User: The target is a bacterial BMC domain-containing protein.

Target sequence: MGNAYGFFEIPSTTAAIDALDIMCKTANVEFITWEKKLGGRLVTIIIRGSVSDVKQAIETAARSAIKKPAATVVIANPHEEIIKLVKKSASRLTNISTAWNDEME

Starting minibinder sequence: ESEEERRRREAEEYLAELEEGVRRRKARPGPPLKIFSREELERALVEQFEELAGRPPSEEELAIIREYVRALQ

Here is the predicted structure of the unmutated complex.
Amino acid sequence: MGNAYGFFEIPSTTAAIDALDIMCKTANVEFITWEKKLGGRLVTIIIRGSVSDVKQAIETAARSAIKKPAATVVIANPHEEIIKLVKKSASRLTNISTAWNDEME
Amino acid sequence: ESEEERRRREAEEYLAELEEGVRRRKARPGPPLKIFSREELERALVEQFEELAGRPPSEEELAIIREYVRALQ
């Protein structure tokens, strides 16, 4: 089990999903979350695993995805504050949606 | 290029990307992408369309989105 984080930033939500599918099939990595920017025109995928698995996932997705990533980063031993921020970001995605439909009335 | 033309082009490119995604998934099958529920994935993709197009998807456009969701599940 690894504690490396991978950050994979790619144009568009569709391209991010394609890249994530490739990453999960290529290496033993865990999807942590994604962060949409610019109205979803730029999406950062965050994965976790061993350094080698994260690098392999990122390299394969960069080569094979529909679009080229705008940025990639591997952090082998993320600082505790980075882990905390990533977990906070992940809680927004993995919990019950915060969309509030009764406000429309 | 006007903003209206840009929105139309971006929405068309988005839908084409979804159709390509279905084709790629069929050519390269694998385990379901379980990290998203069907509802979460559909909502994310509909929201993305609305951001690009400035309007909700038509019935035909929604069908394209739903086919992509099914291909990932």

All structures and effects on binding here are computed by a model, with nothing measured in an experiment.

With the starting binder as the template, what happens on changing Arg28 to Lys and Leu45 to Val?

Advisor: This candidate is expected to be a weaker binder, so the template stays. Arg28, in a loop, only grazes the target's Lys25, while Leu45, in helix 2, packs against the target's Ile17. The mutant cannot be placed confidently on the target. Valine may be too short to reach Ile17, but the two mutations are not separated.

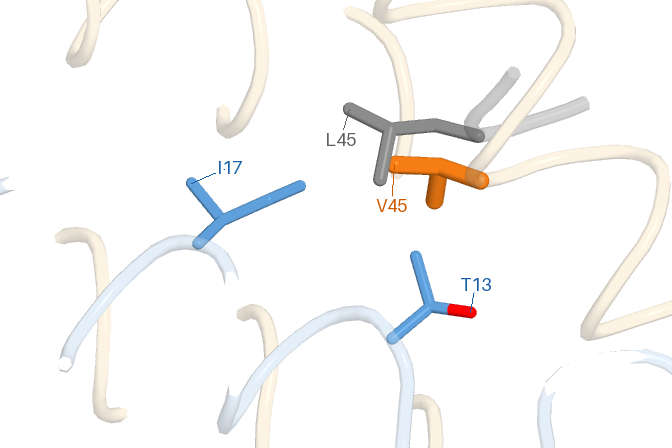
Leu45 to Val near the target's Thr13 and Ile17, with the old side chain gray, the new one orange and target residues blue. Throughout, dashed lines are the polar contacts of just the one model drawn; only those that persist from model to model count as bonds in the text.

User: What about Glu51 to Gln, in helix 2?

Advisor: Weaker binding is predicted, and the mutation is dropped. Glu51 rests against the target's Gly39. Glutamine is similar in size but uncharged, and the candidate has no reliable pose, so the contacts leave the loss unexplained.

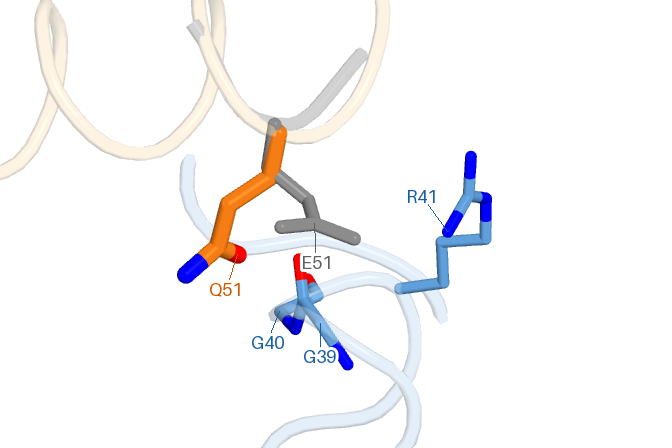
Glu51 to Gln, with the target's Gly39, Gly40 and Arg41.

User: And Glu20 to Gly with Ala44 to Gly?

Advisor: A much weaker binder is expected. Glu20 only brushes the target's Ile66, and Ala44 its Trp34 and Lys36. No dependable complex emerges. Glycine's flexibility may destabilize helices 1 and 2, where these mutations fall.

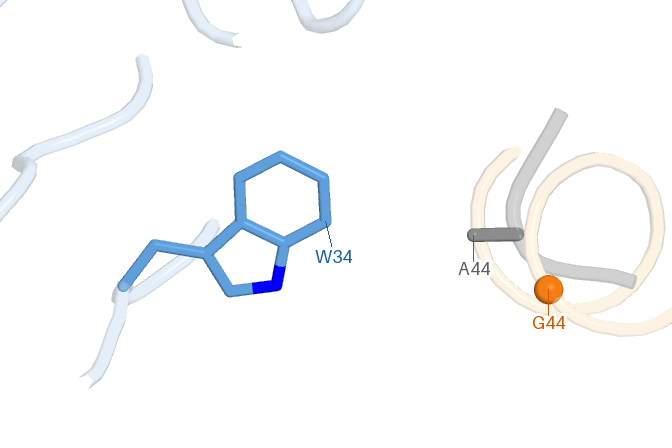
Ala44 to Gly, overlaid on the template's pose beside the target's Trp34.

User: How does Arg25 to Tyr with Phe36 to Leu fare?

Advisor: It is expected to bind far more weakly. Arg25, in helix 1, forms a salt bridge with the target's Asp21, despite the like charge of the target's Lys25 nearby. Phe36, in a loop, packs on the target's Phe31 and Trp34. The new pose is uncertain, and losing either the charge pair or the aromatic packing could be responsible.

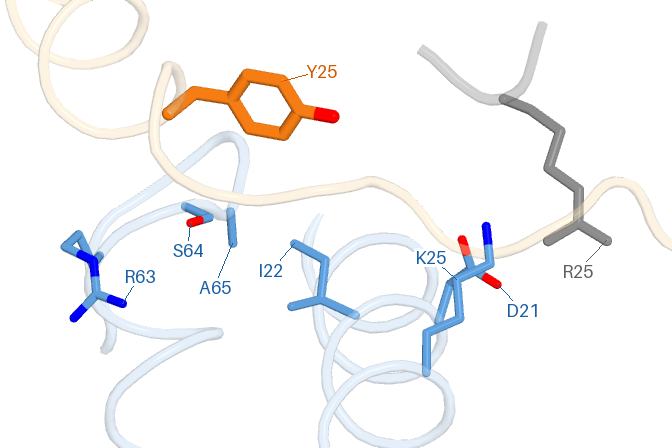
Arg25 to Tyr, superimposed on the template's pose near the target's Asp21, Lys25 and Ser64.

User: Suppose Phe36 to Leu comes with Leu18 to Tyr instead.

Advisor: Again the prediction is a much weaker binder, with no trustworthy pose. Leu18, in helix 1, has only marginal contact with the target's Thr14. The shared loss of the Phe36 ring is suggestive, although the bulkier Tyr18 could do harm of its own.

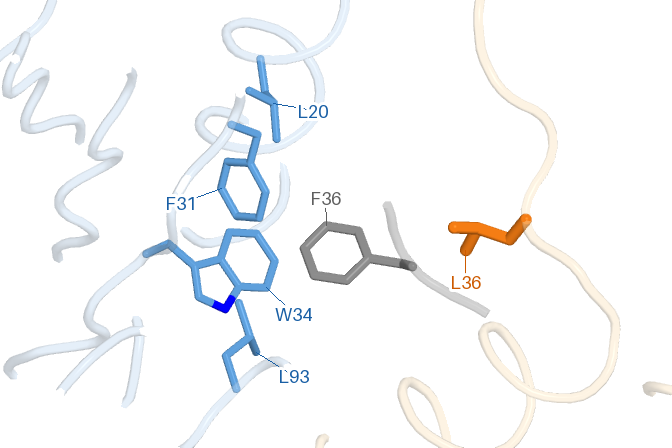
Phe36 to Leu, overlaid on the template's pose among the target's Leu20, Phe31, Trp34 and Leu93.

User: What does Gly30 to Phe do in the loop?

Advisor: Predicted binding falls sharply. Gly30 lies at the fringe of the target's Lys25, and with phenylalanine the binder finds no convincing placement. The loop may need glycine's backbone freedom, or may lack room for a ring here.

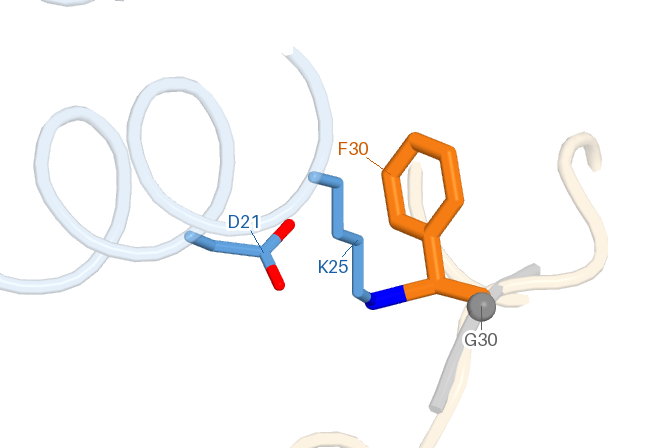
Gly30 to Phe, with the target's Asp21 and Lys25.

User: How about Leu33 to Phe with Gln48 to Ile?

Advisor: The pair is expected to make a far weaker binder. Leu33, in the loop, only skims the target's Ile17 and Leu20. Gln48, in helix 2, hydrogen bonds to the target's Thr13 and Gly39 backbone, and packs on Thr13 and Gly40. The mutant's pose is unresolved, but isoleucine's side chain cannot form those hydrogen bonds, which is a plausible cause.

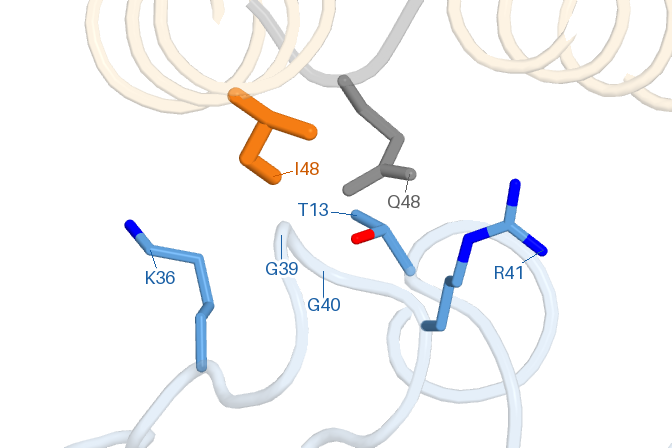
Gln48 to Ile, with the target's Thr13, Gly39, Gly40 and Arg41.

User: And Pro29 to Met with Leu45 to Gln?

Advisor: This too is predicted to bind much more weakly, without a settled pose. Pro29 hardly meets the target's Lys25, but may stiffen the binder's loop. Glutamine puts a polar group where Leu45 packs on the target's hydrophobic Ile17. Either mutation could matter.

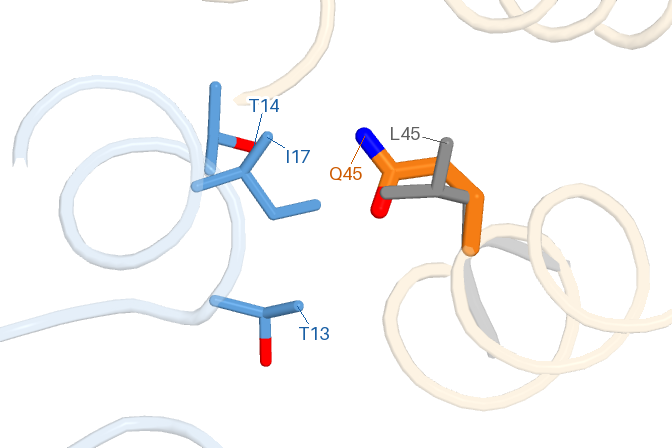
Leu45 to Gln, laid over the template's pose near the target's Thr13, Thr14 and Ile17.

User: What if Arg25 to Lys accompanies Phe36 to Leu?

Advisor: A far weaker binder is the expectation, and its placement is unreliable. Lysine keeps a positive charge that could pair with the target's Asp21, while leucine again removes the ring that meets its Phe31 and Trp34. Every candidate with Leu36 fares badly, though none carries it alone.

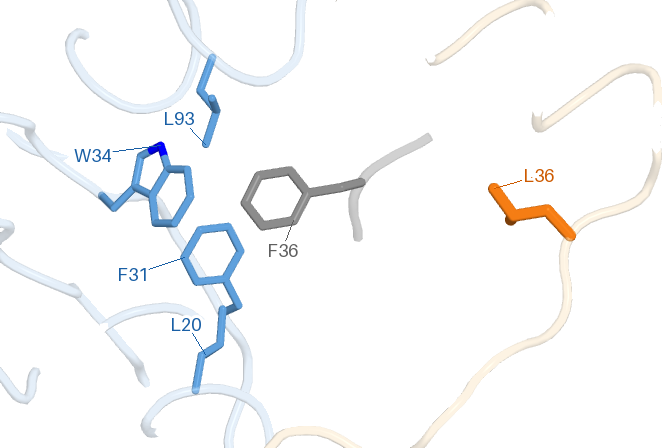
Phe36 to Leu, superimposed on the template's pose with the target's Leu20, Phe31, Trp34 and Leu93.

User: What about Ile35 to Leu on its own?

Advisor: It is expected to be a weaker binder. Ile35, in the loop, packs on the target's Leu20 and Phe31, and the leucine version yields no clear pose. Both are hydrophobic and equal in size, so isoleucine's branching near the backbone probably matters.

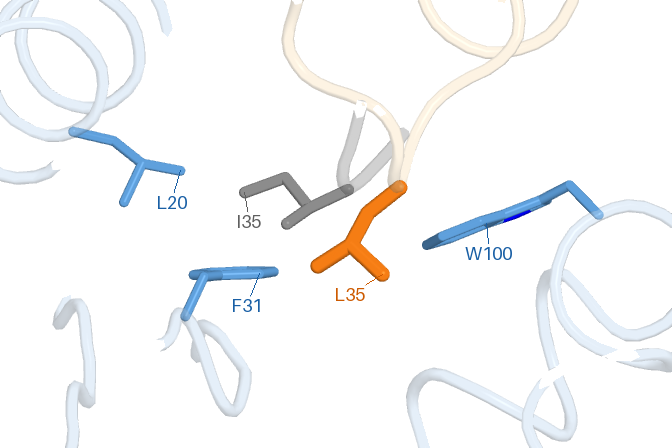
Ile35 to Leu, with the target's Leu20, Phe31 and Trp100.

User: And Ile35 to Pro with Tyr68 to Ala?

Advisor: The modelled binding is much weaker, and the pose is doubtful. Proline shortens the side chain facing the target's Leu20 and Phe31 and constrains the loop. Alanine removes the helix 3 ring that packs on the target's Ile17. Both plausibly cost hydrophobic contact.

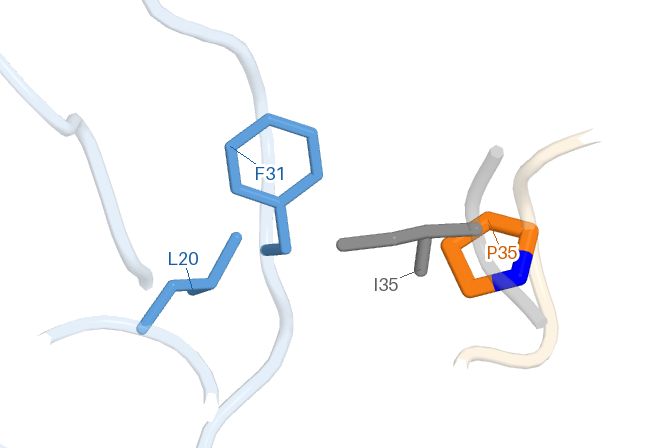
Ile35 to Pro, overlaid on the template's pose beside the target's Leu20 and Phe31.

User: How does Leu18 to Lys do?

Advisor: It is expected to be a far weaker binder, so the starting design remains the template. Leu18's faint contact with the target's Thr14 does little to explain this, and the mutant has no credible pose. Leucine may help the binder's own packing in a way that lysine cannot.

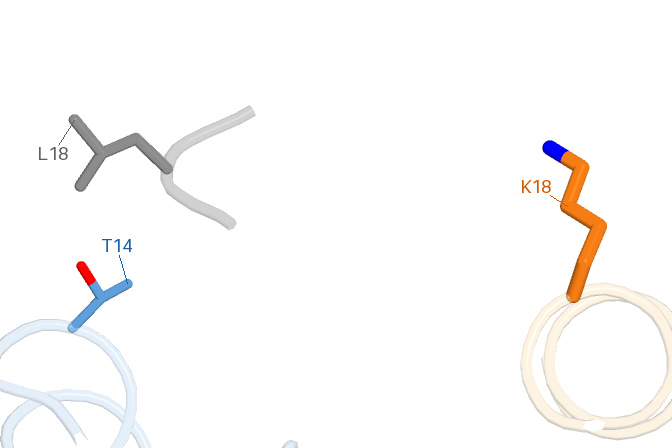
Leu18 to Lys, laid over the template's pose near the target's Thr14.

User: What happens with Leu33 to Phe and Ile64 to Leu?

Advisor: This candidate is expected to be a stronger binder and becomes the template. Where Leu33 only skims the target's Ile17 and Leu20, the larger Phe33 packs on its Leu20 and Asp21. Position 64, in helix 3, makes no lasting target contact with either residue. The binder's Glu10 and Glu17 also gain packing on the target's Arg41 and Lys67, respectively.

The ring is the likelier contributor, though it is not isolated. Its presence here also points to Gln48 to Ile as the cause of the earlier loss.

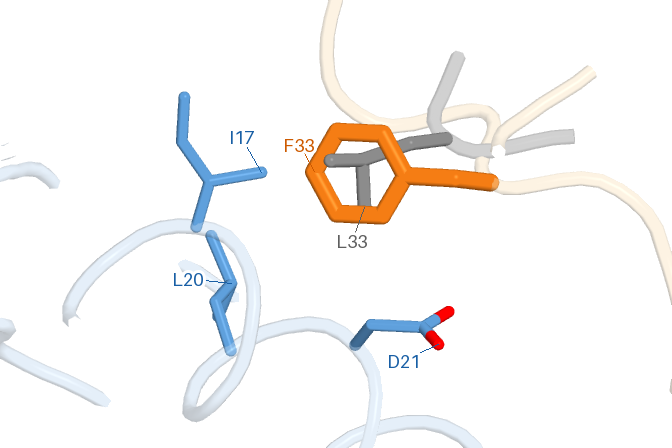
Leu33 to Phe, with the target's Ile17, Leu20 and Asp21.

User: From there, what about Pro31 to Gln and Phe33 to Tyr?

Advisor: A weaker binder is predicted, and neither mutation is kept. Pro31 packs on the target's Lys25, which glutamine scarcely reaches. Tyr33 keeps contact with the target's Asp21 but loses Leu20. The binder's Arg28 gains a salt bridge to the target's Asp18, while Glu10 stops packing on the target's Arg41. Both replacements are more polar, and the lost packing seems to outweigh the new charge pair.

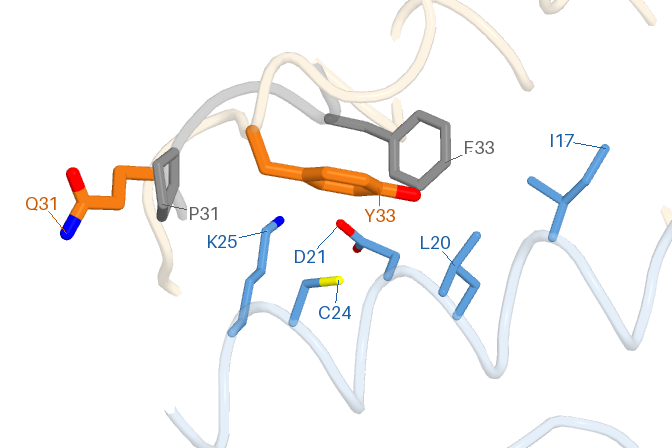
Phe33 to Tyr and Pro31 to Gln, with the target's Leu20, Asp21, Cys24 and Lys25.

User: And Tyr14 to Phe, in helix 1?

Advisor: A much stronger binder is expected, and this is the new template. Tyr14 packs on the target's Thr14, whereas Phe14 only grazes it; elsewhere, the binder's Arg43 gains contact with the target's Trp100. These shifts hardly account for so large a gain. Removing the hydroxyl may spare a partly buried polar group or let the helices settle better.

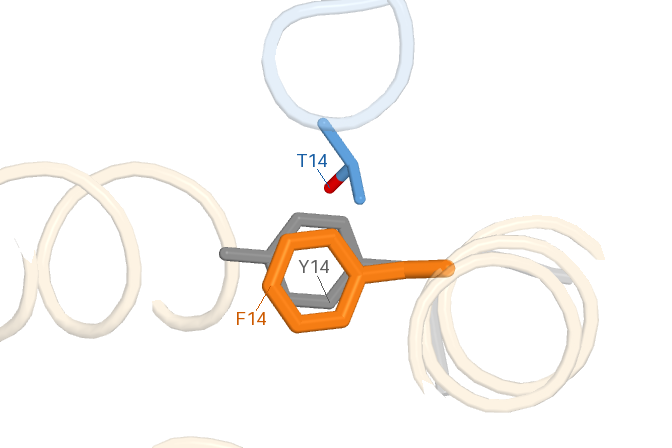
Tyr14 to Phe beside the target's Thr14.

User: What does Glu51 to Tyr do?

Advisor: Expected binding is about the same, so Glu51 stays. Tyrosine still packs on the target's Gly39 but gives up the salt bridge that glutamate makes to its Arg41 in this template. At the target's Thr14, Phe14 gains packing, Tyr68 loses it, and Glu17 trades it for a hydrogen bond. Arg43 also leaves the target's Trp100. The charge at position 51 appears dispensable here, so charge alone is a poor explanation for the glutamine result.

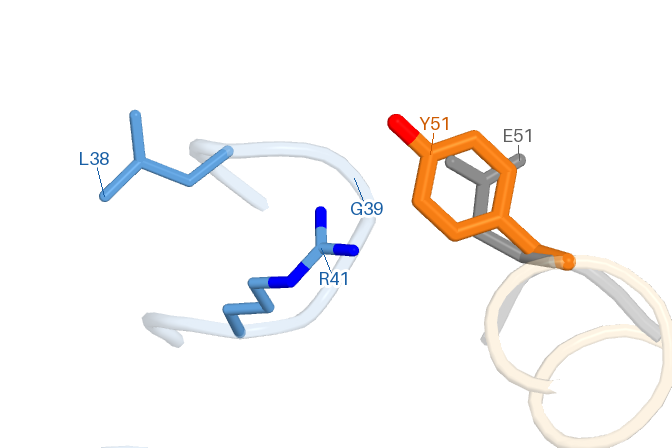
Glu51 to Tyr, with the target's Leu38, Gly39 and Arg41.

User: How about Glu17 to Ile with Gly21 to Ala, both in helix 1?

Advisor: Together they are expected to give a stronger binder, and both enter the template. Ile17 keeps glutamate's packing on the target's Thr14, Ile66 and Lys67, while giving up a hydrogen bond to its Ser12 and a salt bridge to Lys67. Ala21 lightly touches the target's Thr14 and Ile66, where glycine has no steady contact.

Elsewhere, Ala44 gains packing on the target's Trp34, while Leu18's packing, a salt bridge from Arg25 and a backbone hydrogen bond from Pro31 are lost, at the target's Thr14, Asp18 and Lys25 respectively. A nonpolar side chain may suit this patch, and alanine may steady the helix, but their shares are unknown.

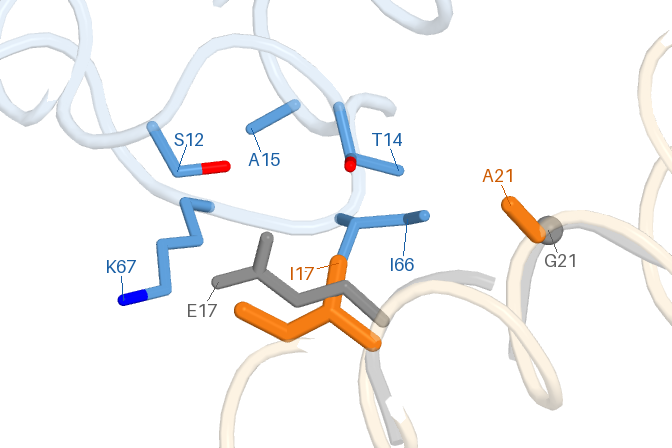
Glu17 to Ile and Gly21 to Ala, with the target's Ser12, Thr14, Ile66 and Lys67.

User: And Arg24 to Phe?

Advisor: This is predicted to be a much weaker binder, so Arg24 is retained. From helix 1, arginine packs on the target's Ile66 and hydrogen bonds to its Ser64 backbone. Phenylalanine preserves only the packing, which suggests that the polar tip is important.

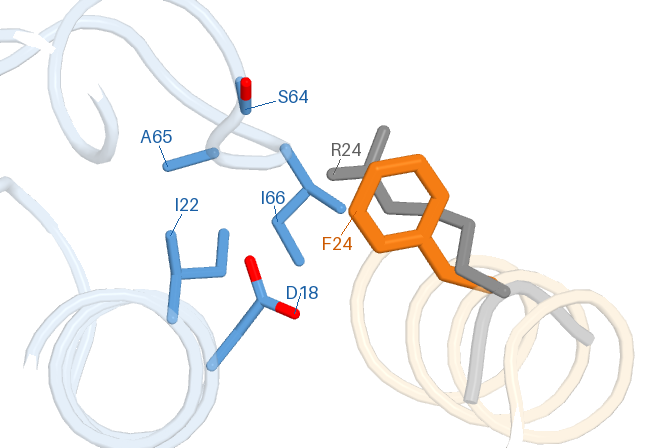
Arg24 to Phe, with the target's Asp18, Ser64 and Ile66.

User: What about Arg25 to Lys with Glu40 to Asp?

Advisor: Far weaker binding is expected, leaving the template unchanged. Like arginine, the binder's new lysine pairs with the target's Asp21 and sits near its Lys25. In helix 2, Glu40 brushes the target's Ser97, whereas Asp40 packs on its Ile96. Ala44 loses the target's Trp34, but Glu13 gains a salt bridge to the target's Lys67, and the Leu18 and Pro31 contacts return. The contacts do not explain such a drop; arginine's broader charged group or glutamate's greater helix preference may matter.

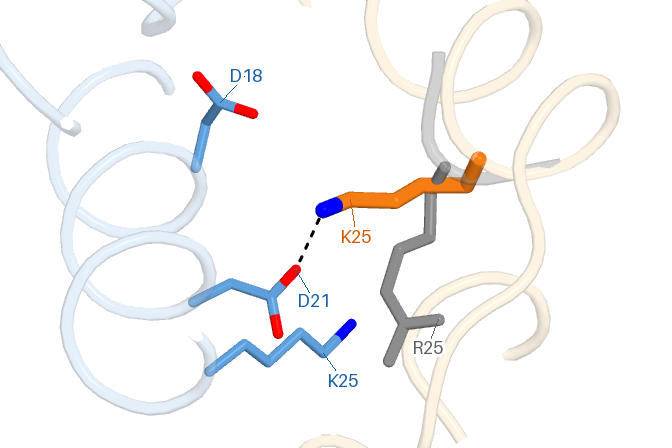
Arg25 to Lys, with the target's Asp18, Asp21 and Lys25.

User: Which design is best overall?

Advisor: It is the template carrying Tyr14 to Phe, Glu17 to Ile, Gly21 to Ala, Leu33 to Phe and Ile64 to Leu. It is expected to be a much stronger binder than the start, and its interface is modelled with confidence.

Final sequence: ESEEERRRREAEEFLAILEEAVRRRKARPGPPFKIFSREELERALVEQFEELAGRPPSEEELALIREYVRALQ

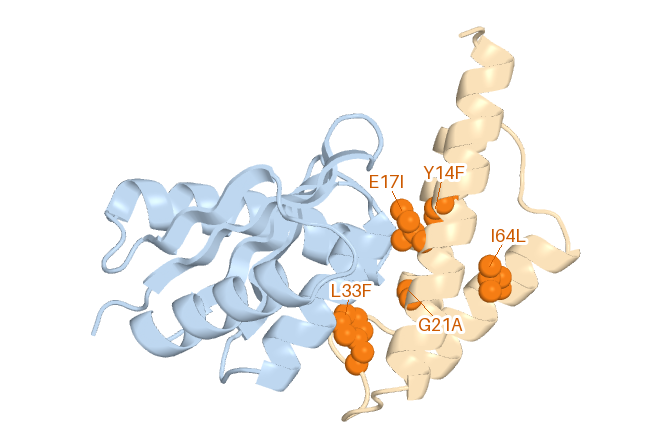
The final complex, with the target pale blue, the binder pale orange and the side chains that differ from the start as orange spheres.

User: What does this target want from a binder?

Advisor: The predictions favor hydrophobic packing supported by a few polar anchors. In the binder's loop, Phe33, Ile35 and Phe36 cover the target's Leu20, Phe31 and Trp34, with Pro31 against its Lys25. The binder's Leu41, Leu45 and Tyr68 gather on the target's Ile17. Helix 1 does best with Phe14 and with the Ile17 and Ala21 pair facing the target's Thr14 and Ile66.

The favored anchors are Gln48, hydrogen bonding to the target's Thr13 and Gly39, Arg24 reaching its Ser64 backbone, and Arg25 pairing with its Asp21. Position 51 accepts glutamate or tyrosine.

The predictions argue against replacing Gly30, Leu18 or Arg24, and against even leucine at position 35. With less certainty, because the mutations come in pairs, they also disfavor adding glycine to helices, shrinking Phe36 or Leu45, replacing Arg25 or Gln48, and putting more polar side chains at positions 31, 33 and 45.